Researcher: The target is a MerR family transcriptional regulator from Peptococcaceae, possibly a single domain of it.

Target sequence: MLCQCPGVWKESGLTVAEVAYEAGIDPALVQKLLELGLINYQGRISNPRISRSEVTKIRQMVRLRRDLGINWSGVSLVLDLLEEIQALREEIKKLQSW

Starting minibinder: MASDEEIIRRKEKRKEIKEALKPMLKAILAAGGNNSYAEAQQIFEDEEEKLSEWEEEEYEQVKEVFKALVRIVIRELAEES

Folding the sequences together gives this model.
């Protein structure tokens, strides 16, 4: 129903090459992260479309990997849990401000 | 080269690990205040026994993730004071 946009289906998302360029890493590493299930994509793994928010995530993962020296799966898990920690801390601050 | 189905399976395994870690993280944060590090230590020691029931590779990954998270959280709390 919402697919009736006239003649232009706006594809949100970057290719593997575009993600690699923007994140400053090798396209092979982007592909590896996708295949490990650490980066979300739309479509098929043979031609994935990747949201720009995943570029930010990749930059954060590269930094954490460098700093922590753990494998990519562990880095991704740390990043995900830090986001949950940050969200909970923000909620606590709202409650304490009263 | 992984298939789409294998990638989905990998995402599901990671989600299981994340769900196992969430209670520890929530307990650390719910403690609040100046006690959060000491309570985090106790929660980790209690949950560590449960984690030993996992496959050794999963246990080592979870252990390293937890140590990294505690270090980051403690550093951030120290910087806020």
């Amino acid at each position: 129903m919402l697919c009736q946009c006239p003649g232009v289906w706006k594809e949100s998302g970057l290719t593997v090459a575009e993600v690699a360029y923007e994140a400053g890493i090798d396209p092979a590493l982007v592909q590896k992260l996708l295949e490990l299930g650490l980066i979300n994509y739309q479509g098929r793994i043979s031609n994935p479309r990747i949201s720009r928010s995943e570029v930010t995530k990749i930059r954060q993962m590269v930094r954490l990997r460098r700093d922590l020296g753990i494998n990519w799966s562990g880095v991704s898990l740390v990043l995900d849990l830090l986001e949950e920690i940050q969200a909970l801390r923000e909620e606590i601050k709202k409650l304490q401000s009263w | 080269m992984a298939s789409d189905e294998e990638i989905i399976r990998r995402k599901e395994k990671r989600k299981e690990i994340k769900e196992a870690l969430k209670p520890m993280l929530k307990a650390i944060l719910a403690a609040g205040g100046n006690n959060s590090y000491a309570e985090a230590q106790q929660i980790f020691e209690d949950e560590e026994e449960k984690l030993s029931e996992w496959e050794e590779e999963e246990y080592e990954q979870v252990k390293e993730v937890f140590k990294a998270l505690v270090r980051i959280v403690i550093r951030e709390l120290a910087e806020e004071s």

Modeller: All structures and binding effects here are predictions from modelled interfaces, not measurements.

Researcher: What does R to S at position 10 do? The binder's arginine hydrogen-bonds to the backbone of target E35 and rests against target L36.

Modeller: Predicted binding is weaker, and the binder has no reliable placement. Serine is probably too short for either contact.

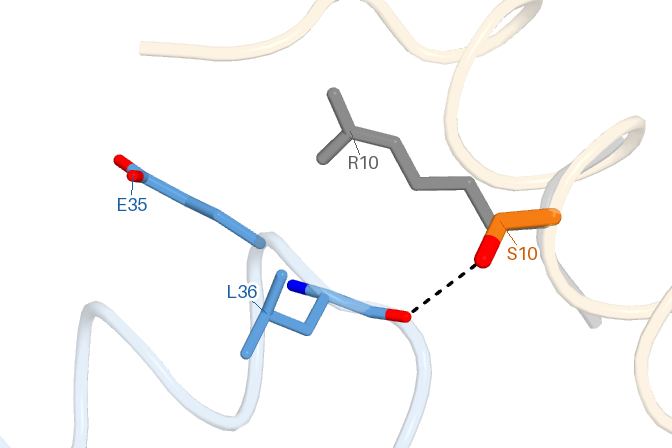
R to S at position 10 near target E35 and L36, with the old side chain gray, the new one orange and target residues blue. Each close-up shows one of several predicted models, with close polar atoms joined by dashes; only those that persist from model to model count as bonds in the text.

Researcher: And R to K at position 14? The arginine hydrogen-bonds to target S76, touches L77 and forms a salt bridge with D80, near the like-charged K57.

Modeller: This variant is predicted to bind more tightly and becomes the parent sequence. Lysine keeps those interactions and also nestles against S76. Its smaller charged tip may fit more easily, though the contacts differ little.

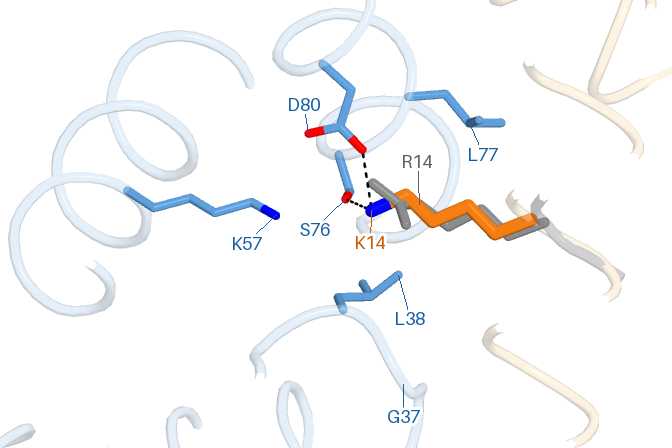
R to K at position 14, with target K57, S76, L77 and D80.

Researcher: What about Q to K at position 61 with I to L at position 72? The originals touch target S73 and L82, respectively.

Modeller: The modelled interaction gets weaker. Neither replacement holds a steady contact, and binder A68 leaves target L68. The binder's third helix seems to sit less snugly, through either mutation or both.

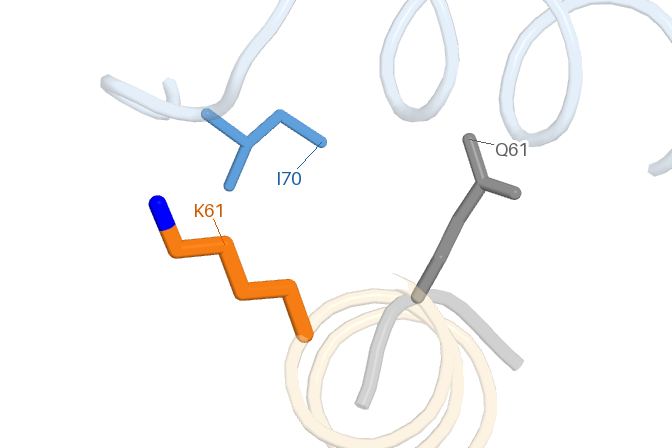
Q to K at position 61 near target I70, with the old binder overlaid on the new pose.

Researcher: Take D to L at position 4 and L to M at position 77. The aspartate hydrogen-bonds to target Y41 and the I45 backbone and pairs with R44, while the binder's leucine touches target R89.

Modeller: That is expected to be a much weaker binder, with no trustworthy pose. Leucine cannot replace the aspartate's charge or hydrogen bonds, a plausible cause, although methionine may contribute.

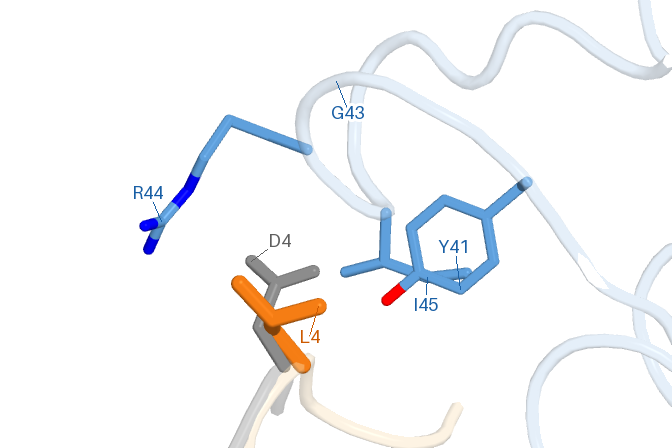
D to L at position 4, overlaid on the parent pose beside target Y41, R44 and I45.

Researcher: How about I to L at position 7 and R to L at position 71? The isoleucine sits against target E35, Y41 and I45; the arginine has no lasting target contact.

Modeller: Predicted binding is far weaker, and the placement is uncertain. Leucine's different branching may fit poorly at position 7, but losing R71 could also affect the binder itself.

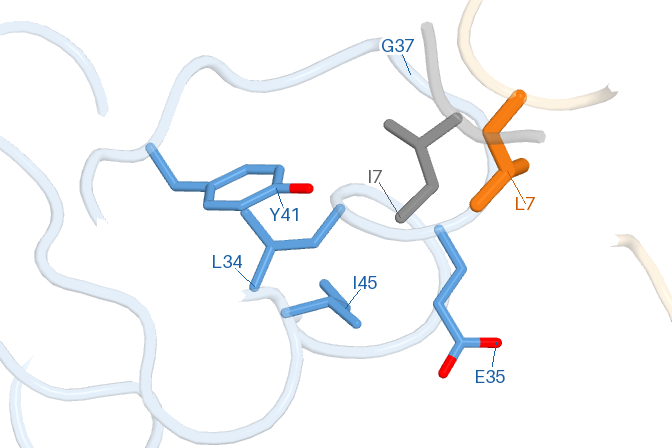
I to L at position 7, overlaid on the parent pose beside target E35, Y41 and I45.

Researcher: Suppose we pair I to Y at position 7, in that same niche, with K to Y at position 11. The lysine lies against target G37 and hydrogen-bonds to N40.

Modeller: The pair is predicted to bind much worse, and no convincing arrangement emerges. Either ring might crowd this target loop.

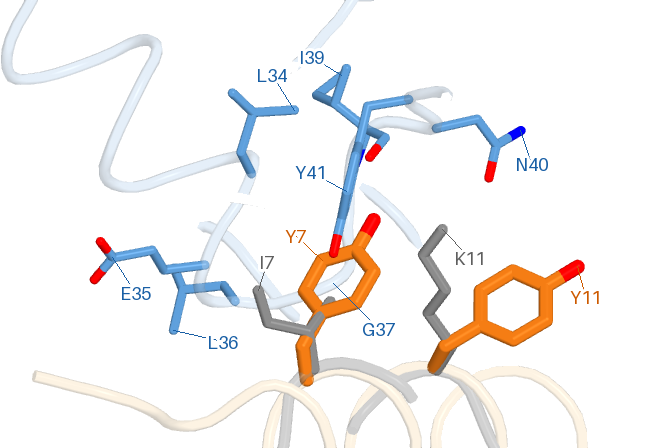
Tyrosines replacing I7 and K11, overlaid on the parent pose near target E35, G37, N40 and Y41.

Researcher: What of I to W at position 7 and Q to L at position 61, changing the contacts with target E35, Y41, I45 and S73?

Modeller: The modelled interaction gets far weaker, with no dependable pose. Tryptophan may be too bulky for the niche, though the glutamine's loss could matter too.

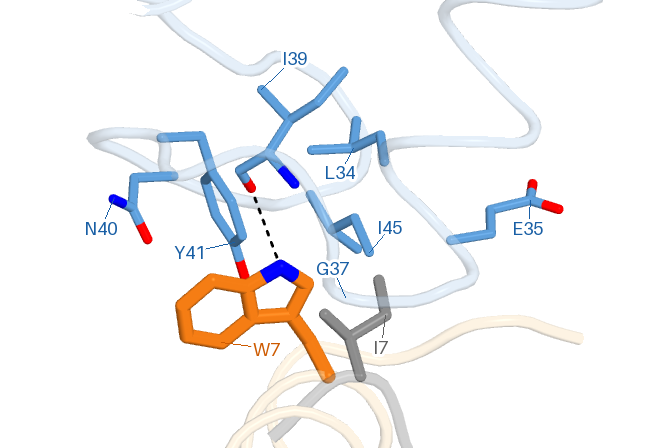
I to W at position 7, with target E35, Y41 and I45.

Researcher: Consider I to V at position 7, K to H at position 18 and E to K at position 76. The isoleucine occupies its niche, the lysine touches target L81, and the glutamate has no steady partner.

Modeller: This variant is predicted to bind more weakly. Valine keeps the isoleucine's partners, histidine keeps L81 and adds a hydrogen bond to target E84, and K76 stays unengaged. The contacts don't explain the decline, though valine may fill less space.

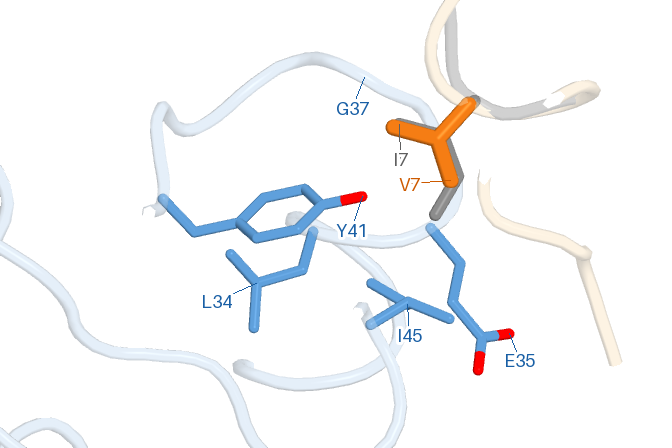
I to V at position 7, with target E35, Y41 and I45.

Researcher: And K to R at position 14 with Q to S at position 61? The lysine engages target S76, L77 and D80, and the glutamine touches S73.

Modeller: Predicted binding is about the same, so the parent sequence stays. Arginine adds contacts with target L38 and the S76 backbone, serine trades S73 for a hydrogen bond to N71, and binder K18 pairs with target D80. Gains and losses may cancel.

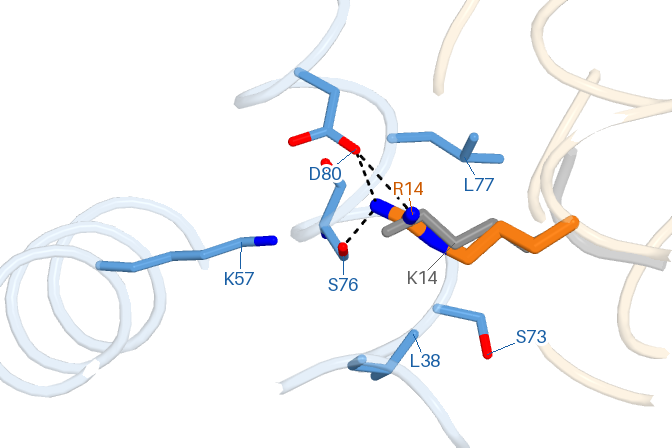
K to R at position 14, with target L38, S76, L77 and D80.

Researcher: What if Q to S at position 61 accompanies D to P at position 4? The originals contact target S73 and the Y41, R44 and I45 cluster, respectively.

Modeller: It is expected to be a far weaker binder, and its position is unresolved. Since the previous variant tolerates that serine, proline is the likelier cause: it removes the carboxylate and constrains the backbone.

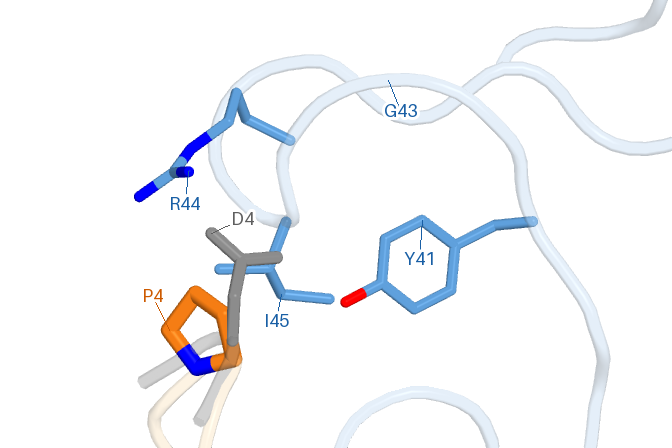
D to P at position 4, overlaid on the parent pose beside target Y41, R44 and I45.

Researcher: Take A to E at position 2, D to S at position 4 and Q to R at position 61. The alanine touches target E35, the aspartate holds that cluster, and the glutamine meets S73.

Modeller: Predicted binding is much weaker, without a credible pose. Glutamate may repel E35, and serine cannot form the R44 salt bridge, but the mutations' effects can't be separated.

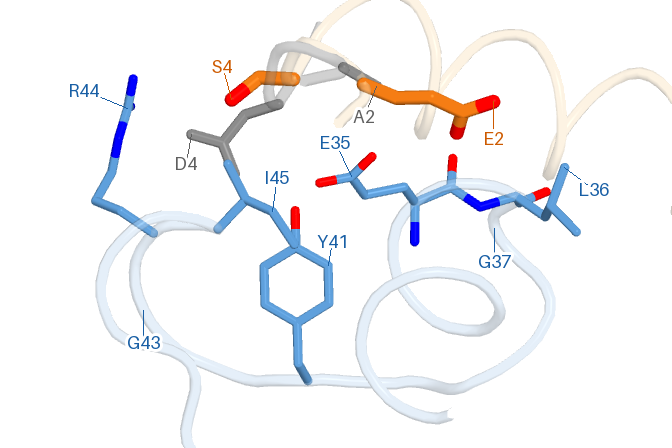
A to E at position 2 and D to S at position 4, overlaid on the parent pose near target E35, Y41, R44 and I45.

Researcher: How about M to S at position 1 and K to R at position 22? Methionine grazes target Q31 and E35; lysine lies against target E84 in a salt bridge.

Modeller: The modelled interaction gets stronger, making this the parent sequence. Serine only brushes E35, and arginine keeps the salt bridge. Binder K18 gains target L77 and D80, and binder Q61 reaches L77, though binder K26 leaves target L88. A subtle reseating may explain the gain.

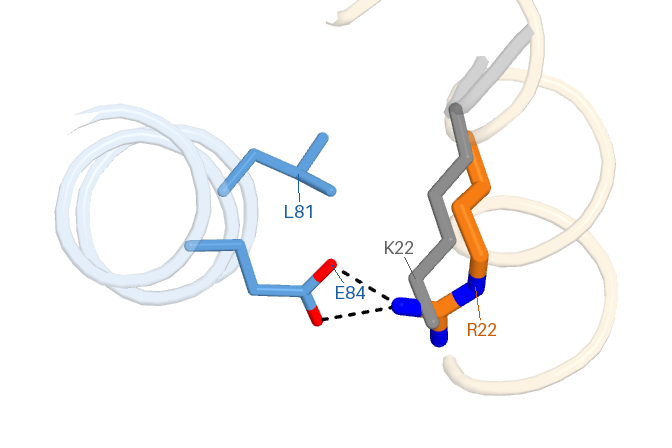
K to R at position 22, with target L81 and E84.

Researcher: And A to R at position 2 with R to Y at position 22? The alanine touches target E35 and makes a backbone hydrogen bond to it; the arginine pairs with E84.

Modeller: This variant is predicted to bind worse. R2 loses E35, and tyrosine touches E84 without a charge to offer. Binder K18 switches its salt bridge from D80 to E84, and binder D4 stops resting against target R44. Both mutations plausibly cost something.

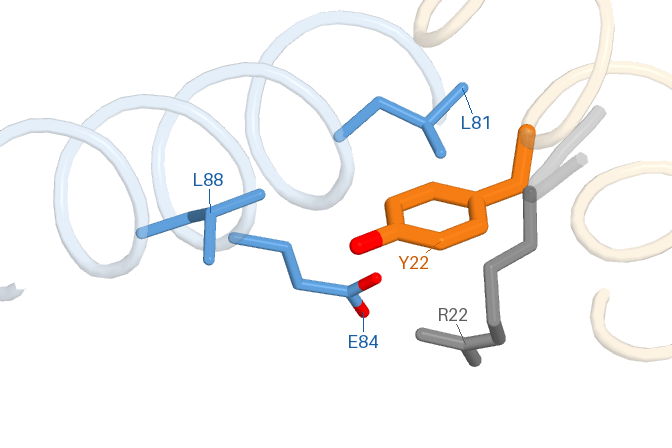
R to Y at position 22, with target L81, E84 and L88.

Researcher: What about I to F at position 17, V to A at position 65 and R to K at position 71? Isoleucine touches target L77, valine touches G74, L77 and V78, and arginine skims D67 and L68.

Modeller: Predicted binding is stronger, and all three enter the parent sequence. Phenylalanine keeps L77, alanine gives up only V78, and K71 has no steady contact. Binder L21 gains L77 as K14 and K18 leave it, and K18 moves from target D80 to E84. The larger and smaller side chains may complement each other around L77, but no mutation is isolated.

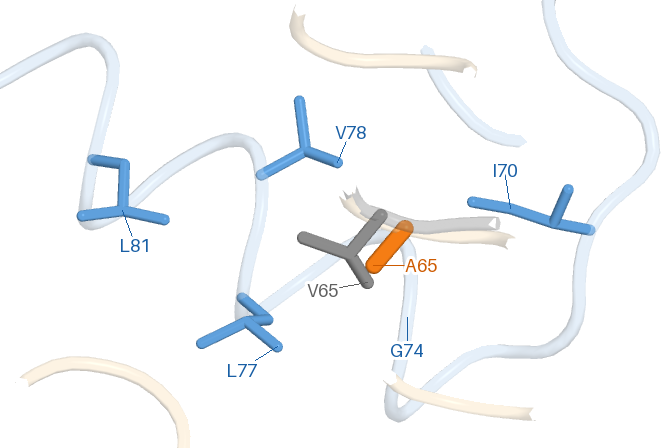
V to A at position 65, with target G74, L77 and V78.

Researcher: What does Q to S at position 61 do alone? The glutamine now only brushes target N71, S73 and G74.

Modeller: It is predicted to bind more weakly. Serine hydrogen-bonds to N71, while binder D4 loses its salt bridge with target R44. That distant loss may outweigh the new bond. The earlier neutral result with K to R at position 14 suggests context matters.

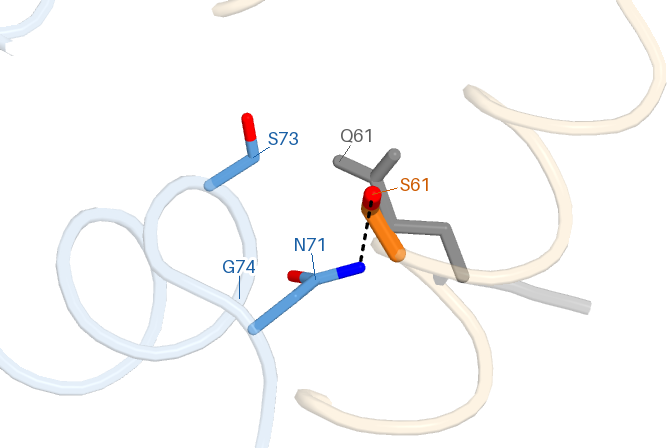
Q to S at position 61, with target N71, S73 and G74.

Researcher: And A to L at position 31, where the alanine has no steady target contact?

Modeller: The modelled interaction gets far weaker, though leucine makes no steady contact either. Binder K18 and R22 lose target E84 and L88, respectively, while binder K18, L25 and E76 gain target L77, I85 and R89. The extra bulk may shift the binder's helices, but the contacts don't explain so large a drop.

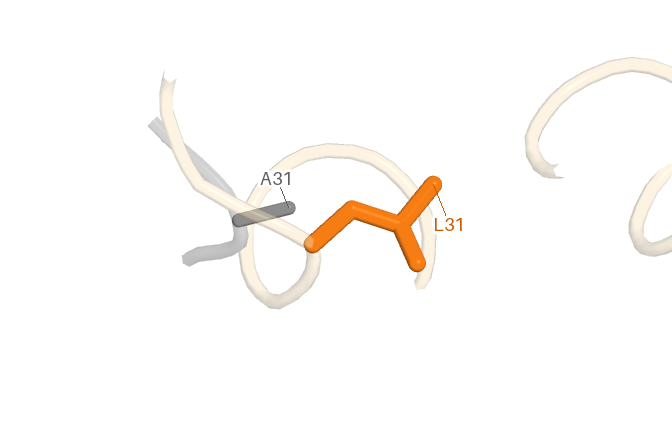
A to L at position 31, with no target residue close enough to draw.

Researcher: Which design comes out best overall?

Modeller: The one carrying S1, K14, F17, R22, A65 and K71. It is predicted to bind far more tightly than the start, with a confidently modelled interface.

Final sequence: SASDEEIIRRKEKKKEFKEALRPMLKAILAAGGNNSYAEAQQIFEDEEEKLSEWEEEEYEQVKEAFKALVKIVIRELAEES

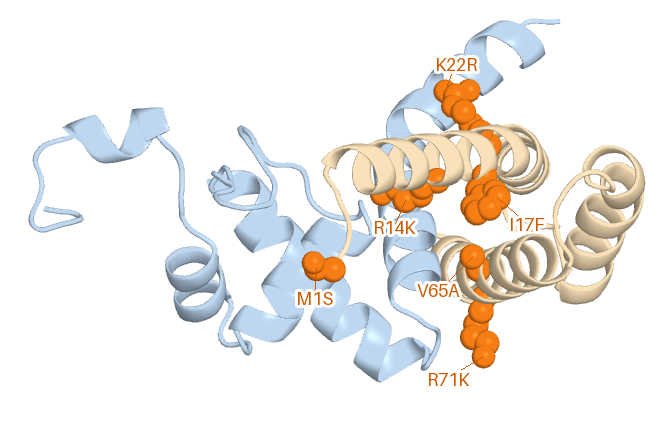
The final complex, with the target pale blue, the binder pale orange and side chains changed from the start as orange spheres.

Researcher: What does this target want from a binder?

Modeller: Around target E35 to I45, the predictions favor small A2, acidic D4, snugly fitting I7 and long, hydrogen-bonding R10 and K11. Along the target's long helix, they favor positive side chains at binder positions 14, 18, 22 and 26, facing D80, E84 and E91, with binder E80 pairing with target R89. Nonpolar binder residues F17, L21, L25, L29, A65, L69 and I72 cover the patch formed by target L77, V78, L81, L82, I85 and L88.

They also favor keeping binder Q61 and A31. Avoid shortening R10 or enlarging A31. Replacing D4, putting rings at position 7 and removing the charge at position 22 also look unfavorable, though that evidence comes from combined mutations.